The starting design is a 90-residue helical minibinder modelled against the MbtH protein of Mycobacterium bovis.

Starting design: SPEEEARVLRELEELMRELEELFEEIEEGLRSLEEVEEVRRRVSEVKERVDELARKVPGNPELLPAFFENQTEIELMERMLKKIDKRLRQ

Target: MSTNPFDDDNGAFFVLVNDEDQHSLWPVFADIPAGWRVVHGEASRAACLDYVEKNWTDLRPKSLRDAMAED

Backbone model:
């Protein structure tokens, strides 16, 4: 029963990015959450994951990266 | 409930930090198939916990961004580990 839309291989997704440079797949049928913007899609799950893999190369949040660099 | 939402969000944030630590281990270099499997096991444990939390609070719109963020990171790390595994088997 319960279907998690993230796992729908037939679903259409956006790739969203927040101000921490974190990336997320997001189902196109849901309202875009505050603090996130669309950077890719509408596309297949696989295509969106390919985008994320190529574009999100440092998984550490930007604020953490910035704090570590200050020294 | 607001209290349950706060607890789930905090746990999802803790799971995100664990994924960040695992990412750093991957970036430092995995040198054997045993090391790949150990990291894969730890990623799978995070995935199982995220799935358990999702069943507790199904469809909660306040938590969906945190769930999708965790799930995206997990999938990305699984892909990274698959590539490293393939390279080490050559």
């Amino acid at each position: 029963m319960s279907t998690n839309p993230f796992d729908d291989d037939n679903g259409a997704f956006f790739v969203l990015v927040n101000d921490e440079d974190q990336h997320s797949l997001w189902p196109v049928f849901a309202d875009i959450p505050a603090g996130w913007r669309v950077v890719h899609g509408e596309a297949s799950r696989a295509a969106c994951l390919d985008y994320v893999e190529k574009n999100w190369t440092d998984l550490r949040p930007k604020s953490l990266r910035d704090a570590m660099a200050e020294d | 409930s607001p209290e349950e939402e706060a607890r789930v969000l905090r746990e999802l944030e803790e799971l995100m930090r664990e994924l960040e630590e695992l990412f750093e281990e991957i970036e430092e270099g995995l040198r054997s198939l045993e090391e790949v499997e150990e990291v894969r096991r730890r990623v799978s444990e995070v995935k199982e916990r995220v799935d358990e939390l999702a069943r507790k609070v199904p469809g909660n719109p306040e938590l969906l961004p945190a769930f999708f963020e965790n799930q995206t990171e997990i999938e990305l790390m699984e892909r990274m580990l698959k590539k490293i595994d393939k390279r080490l088997r050559q």

Helix 3 forms most of the interface. Binder L64, P65 and F68 gather around target W26, binder T72 hydrogen-bonds to the backbone of target L25, and binder E75, R79 and K83 form salt bridges along the target helix bearing R45, D50 and E53. From helix 1, binder F23 reaches target loop residues D58 and L59. All structures and effects described here are computed predictions, untested by experiment. Each mutant is compared with the reference, the best design up to that point.

F23D with K83L is predicted to impair binding severely. No reliable pose emerges. The swaps remove an aromatic ring from target D58 and L59 and a positive charge from target E53; either loss could matter.

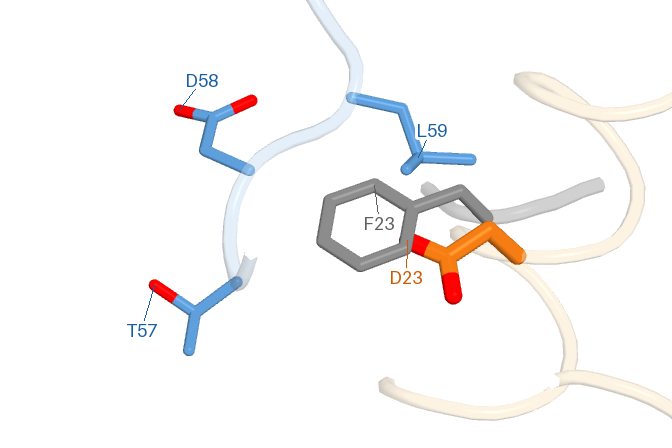
F23D near target T57, D58 and L59, with the old side chain gray, the new one orange and target residues blue. Here and below, any dashes link polar atoms that lie close in one sampled model; a bond that most other predictions lack is treated as absent in the text.

For the Q71Y, L76F and R79A mutant, predicted affinity falls sharply. Its placement is uncertain. Alanine cannot keep the arginine's salt bridges to target D50 and E53, though the added rings may also fit poorly.

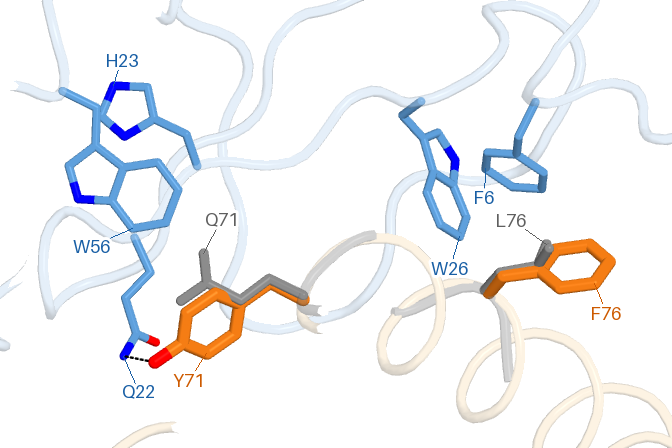
Q71Y and L76F with target F6, Q22, W26 and W56.

After E73L, E75Q and R79F, modelled affinity is far lower, again without a dependable pose. The charges that paired with target R45, D50 and E53 are gone, which plausibly weakens the hold on that helix.

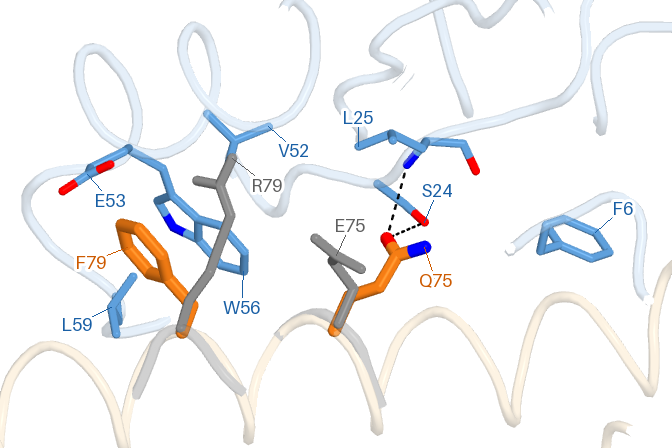
R79F and E75Q with target F6, V52, E53 and W56.

When T72E and R79W enter the binder, expected affinity drops steeply. The contacts cannot be assigned reliably, but glutamate brings charge and length where threonine fitted against target S24, L25 and V52, and tryptophan cannot form the arginine's salt bridges.

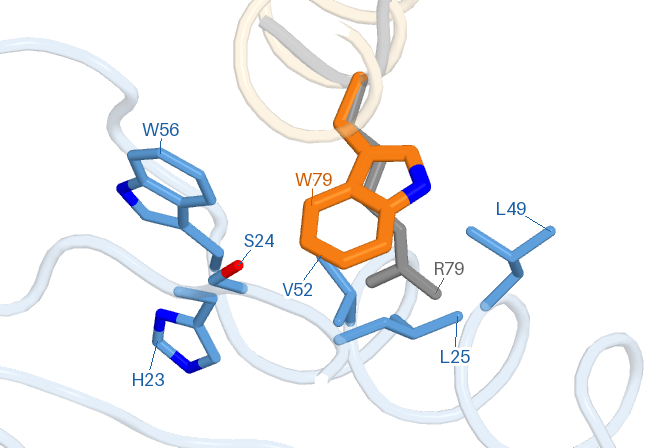
R79W with target L25, L49, V52 and W56.

L64I with E73M probably impairs modelled binding. Isoleucine stays on target W26, while methionine keeps target W56 and adds L59, so the contacts do not explain the likely loss.

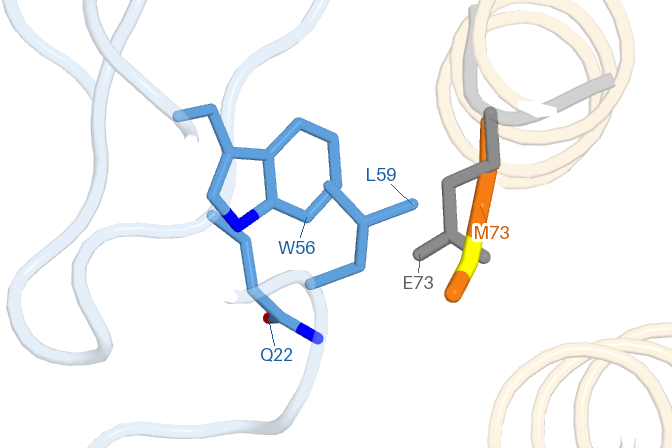
E73M with target Q22, W56 and L59.

For the F23R, E69H and L76W mutant, computed affinity stays about level. Histidine adds target W56 and hydrogen bonds to strand residues H23 and S24, and tryptophan bonds to the target W56 backbone. Arginine keeps target L59 but loses D58. Gains and losses may cancel.

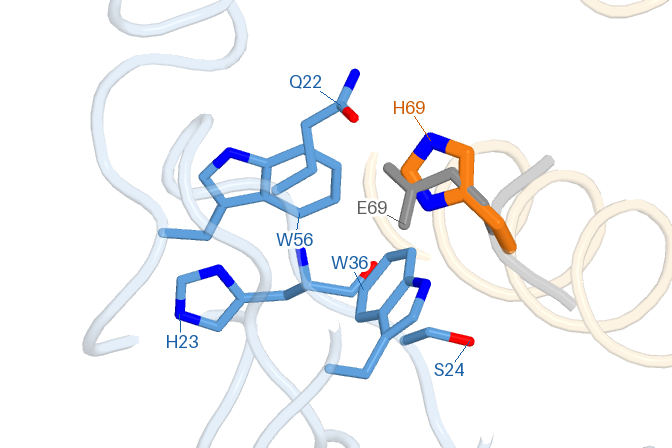
E69H with target Q22, H23, S24 and W56.

After F68M and E75Y, predicted affinity is probably lower. The binder shifts: methionine keeps target W26 but leaves P5, F6 and P27 for S24, P33 and W36. Tyrosine hydrogen-bonds to target D7 and the F6 backbone, which may not repay the lost salt bridge to target R45.

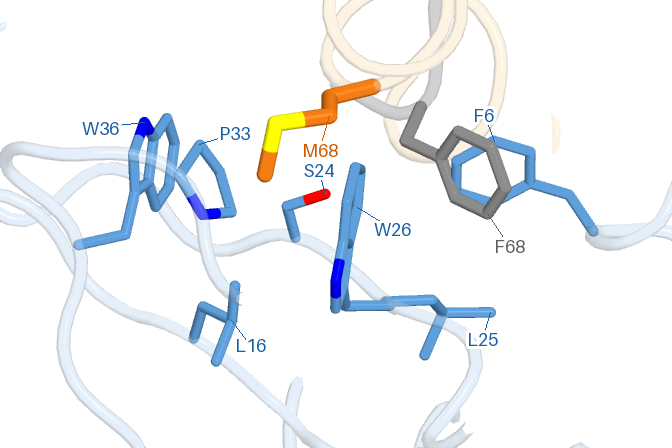
F68M with target S24, W26, P33 and W36.

With F23S and E69T in the binder, expected affinity roughly holds. Serine still touches target L59, and threonine exchanges target Q22 for W36, suggesting that the ring at binder position 23 is dispensable here. The starting design remains the reference.

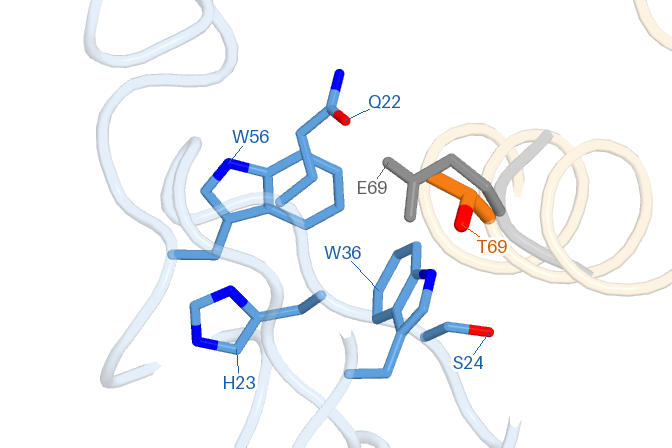
E69T with target Q22, S24 and W36.

F67Y with E69R is predicted to improve binding. Binder F67 had no steady partner, whereas tyrosine, with its added hydroxyl, hydrogen-bonds to target N4. Arginine keeps target Q22, lies against W36 and makes a backbone hydrogen bond to S24; its long, flat-tipped side chain may suit the aromatic surface. Either swap could be responsible, and both pass into the new reference.

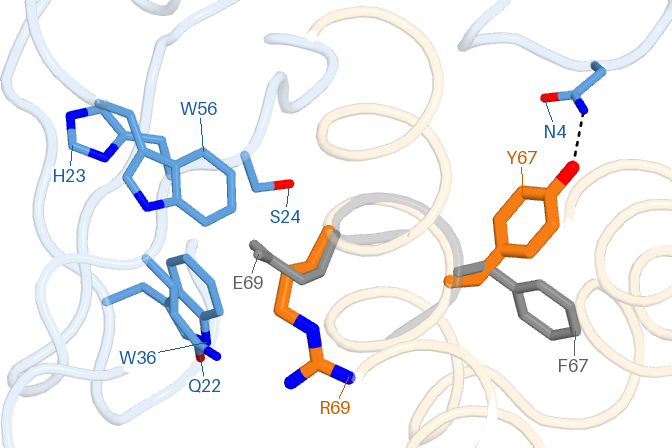
E69R and F67Y with target N4, Q22, S24 and W36.

For the E20D, F68M and Q71E mutant, modelled affinity falls. The shorter aspartate only grazes target L59 and P61, and methionine loses target P27 while gaining P5 and L25. Glutamate stays on target F6, possibly bringing unwelcome charge near target D7. No single cause is isolated.

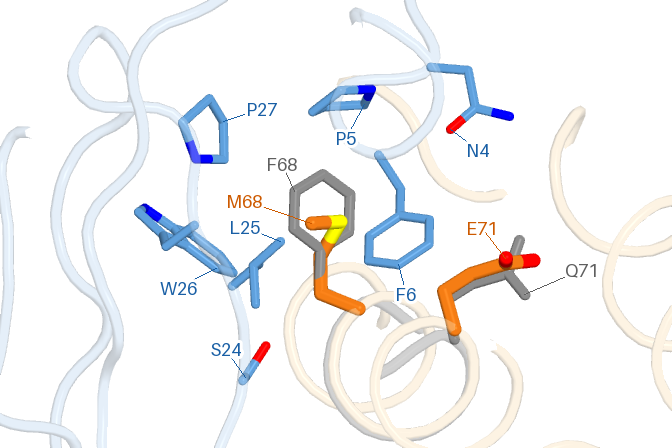
F68M and Q71E with target P5, F6, W26 and P27.

After E75W and L76W, computed affinity is lower. Binder W76 hydrogen-bonds to the target W56 backbone, but position 75 loses its salt bridge to target R45, and binder R79 loses target L49 and D50. Since L76W was tolerated in an earlier combination, disrupted charge pairing seems the likelier cause.

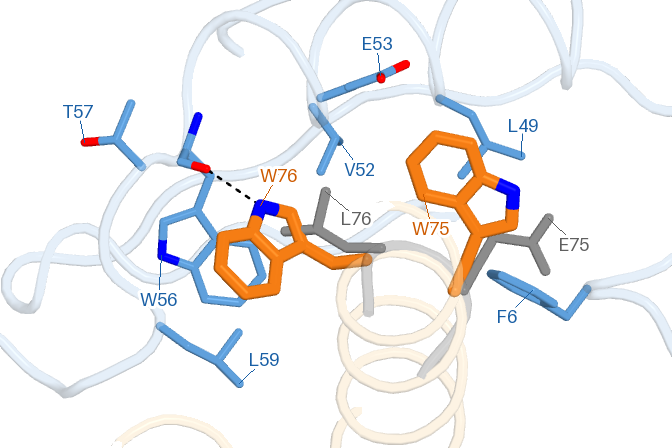
L76W and E75W with target L49, E53, W56 and L59.

When R55N, P61Q and P65M are introduced, predicted affinity rises. Unlike the proline it replaces, binder Q61 rests on target W26 and P33 and hydrogen-bonds to the D31 backbone. Binder M65 keeps target W26 and P33 and extends to W36, while position 55 stays off the interface. Longer side chains plausibly cover this nonpolar patch better, and removing prolines may also help the helix. All three swaps join the reference.

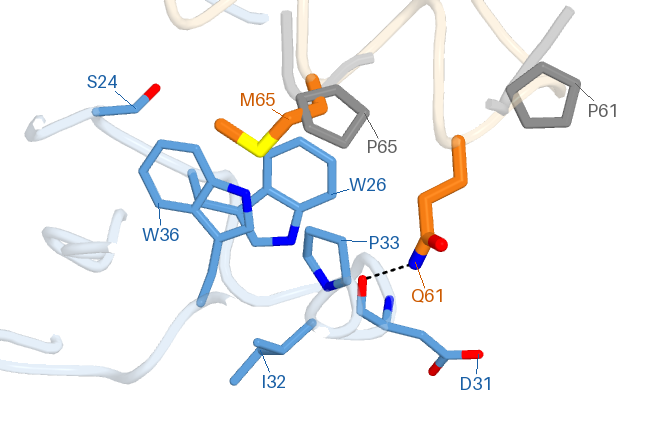
P65M and P61Q with target W26, D31, P33 and W36.

F68I with R69W is expected to impair binding greatly. Tryptophan spreads across target Q22, S24, W36 and W56, but isoleucine gives up target P5, F6 and F13 and a backbone hydrogen bond to S24. A short, branched side chain appears unable to fill the phenylalanine's site, although the tryptophan may share the blame.

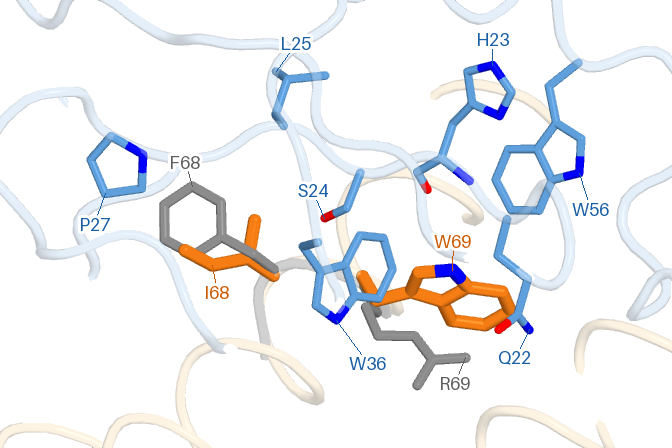
F68I and R69W with target S24, L25, P27, W36 and W56.

For the L64F and R69H mutant, modelled affinity is essentially level, and the reference stands. Phenylalanine adds target P5 and P27 to W26. Histidine trades target W36 and the Q22 hydrogen bond for W56 and a bond to the H23 backbone. The broader contact brings no evident benefit.

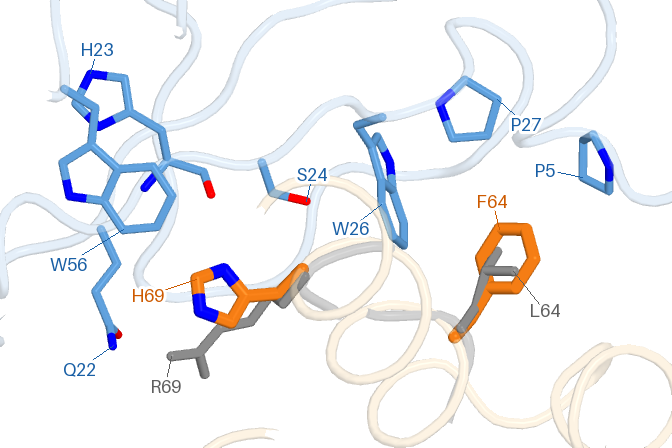
R69H and L64F with target P5, H23, W26 and W56.

After A54H and L76V, computed affinity is slightly higher. Histidine settles against target N4, which alanine scarcely reached, and valine touches target L59 instead of V52, E53 and W56. The small gain may reflect better coverage of the target's N-terminal loop or an easier fit for valine. Both swaps are carried forward.

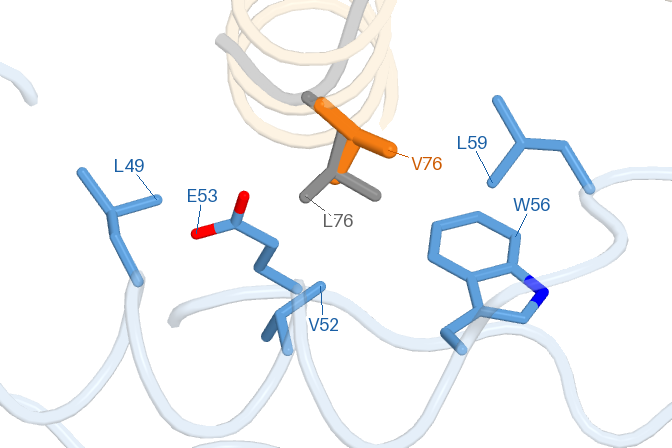
L76V with target V52, E53, W56 and L59.

With D51H and Q71R in place, expected affinity holds about steady, and neither swap is kept. Histidine removes a negative charge near target D7, and arginine forms a salt bridge with that residue. The arginine also approaches target R45, whose repulsion may offset the benefit.

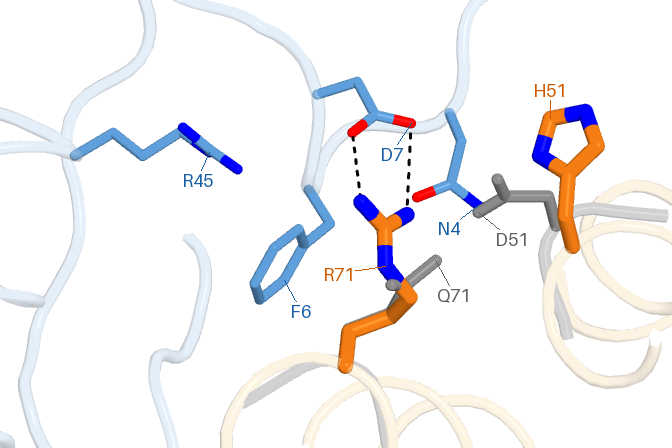
Q71R and D51H with target N4, F6, D7 and R45.

E27M, F68M and Q71E together make no appreciable difference to predicted binding, leaving the reference unchanged. Binder position 27 has no lasting contact before or after, M68 reproduces the phenylalanine's contacts, and E71 stays on target F6. Flexible methionine can apparently fill this site in some surroundings.

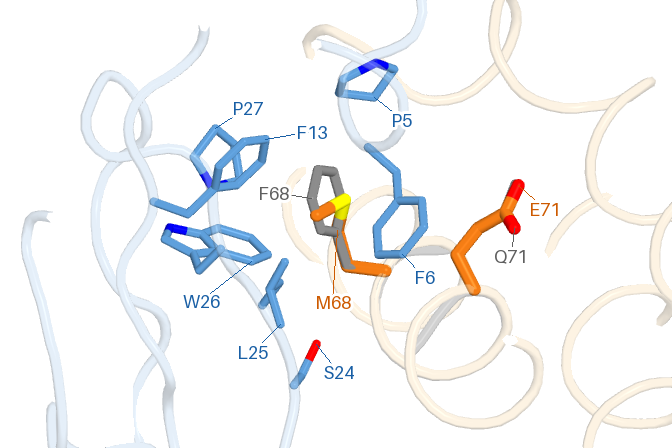
F68M and Q71E with target F6, F13, W26 and P27.

The best design overall carries A54H, R55N, P61Q, P65M, F67Y, E69R and L76V. It is predicted to bind far better than the start, with a confidently modelled interface.

Final design: SPEEEARVLRELEELMRELEELFEEIEEGLRSLEEVEEVRRRVSEVKERVDELHNKVPGNQELLMAYFRNQTEIEVMERMLKKIDKRLRQ

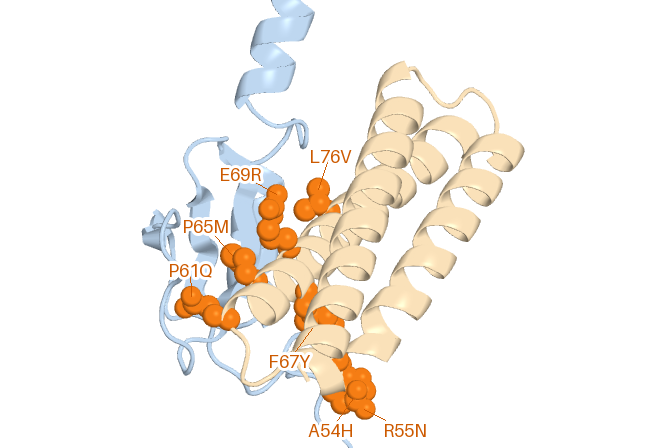
The final complex, with the target pale blue, the binder pale orange and side chains that differ from the start as orange spheres.

The predictions favor a binder whose third helix covers the target's aromatic and proline-rich surface. Binder position 68 suits phenylalanine, spanning target P5, F6, F13, L25, W26 and P27; methionine is tolerated in the one mutant that preserves those contacts. Nearby, the favored set includes leucine at binder 64, methionine at 65 and side chains that can hydrogen-bond: histidine at 54, glutamine at 61, tyrosine at 67, arginine at 69 and threonine at 72. Because swaps come in groups, their individual contributions remain inferences.

Further along, the predictions favor charge pairing, with binder E75 facing target R45 and binder R79 and K83 facing the acidic patch of target D50 and E53. Every mutant that neutralizes one of these binder charges fares worse or probably worse. Valine suffices at binder position 76, and position 23 accepts arginine or serine in the combinations tried. The changes to avoid, by these predictions, are trading salt bridges for nonpolar bulk, placing a short branched residue at binder 68 and, more tentatively, putting an acid at binder 23 or 72.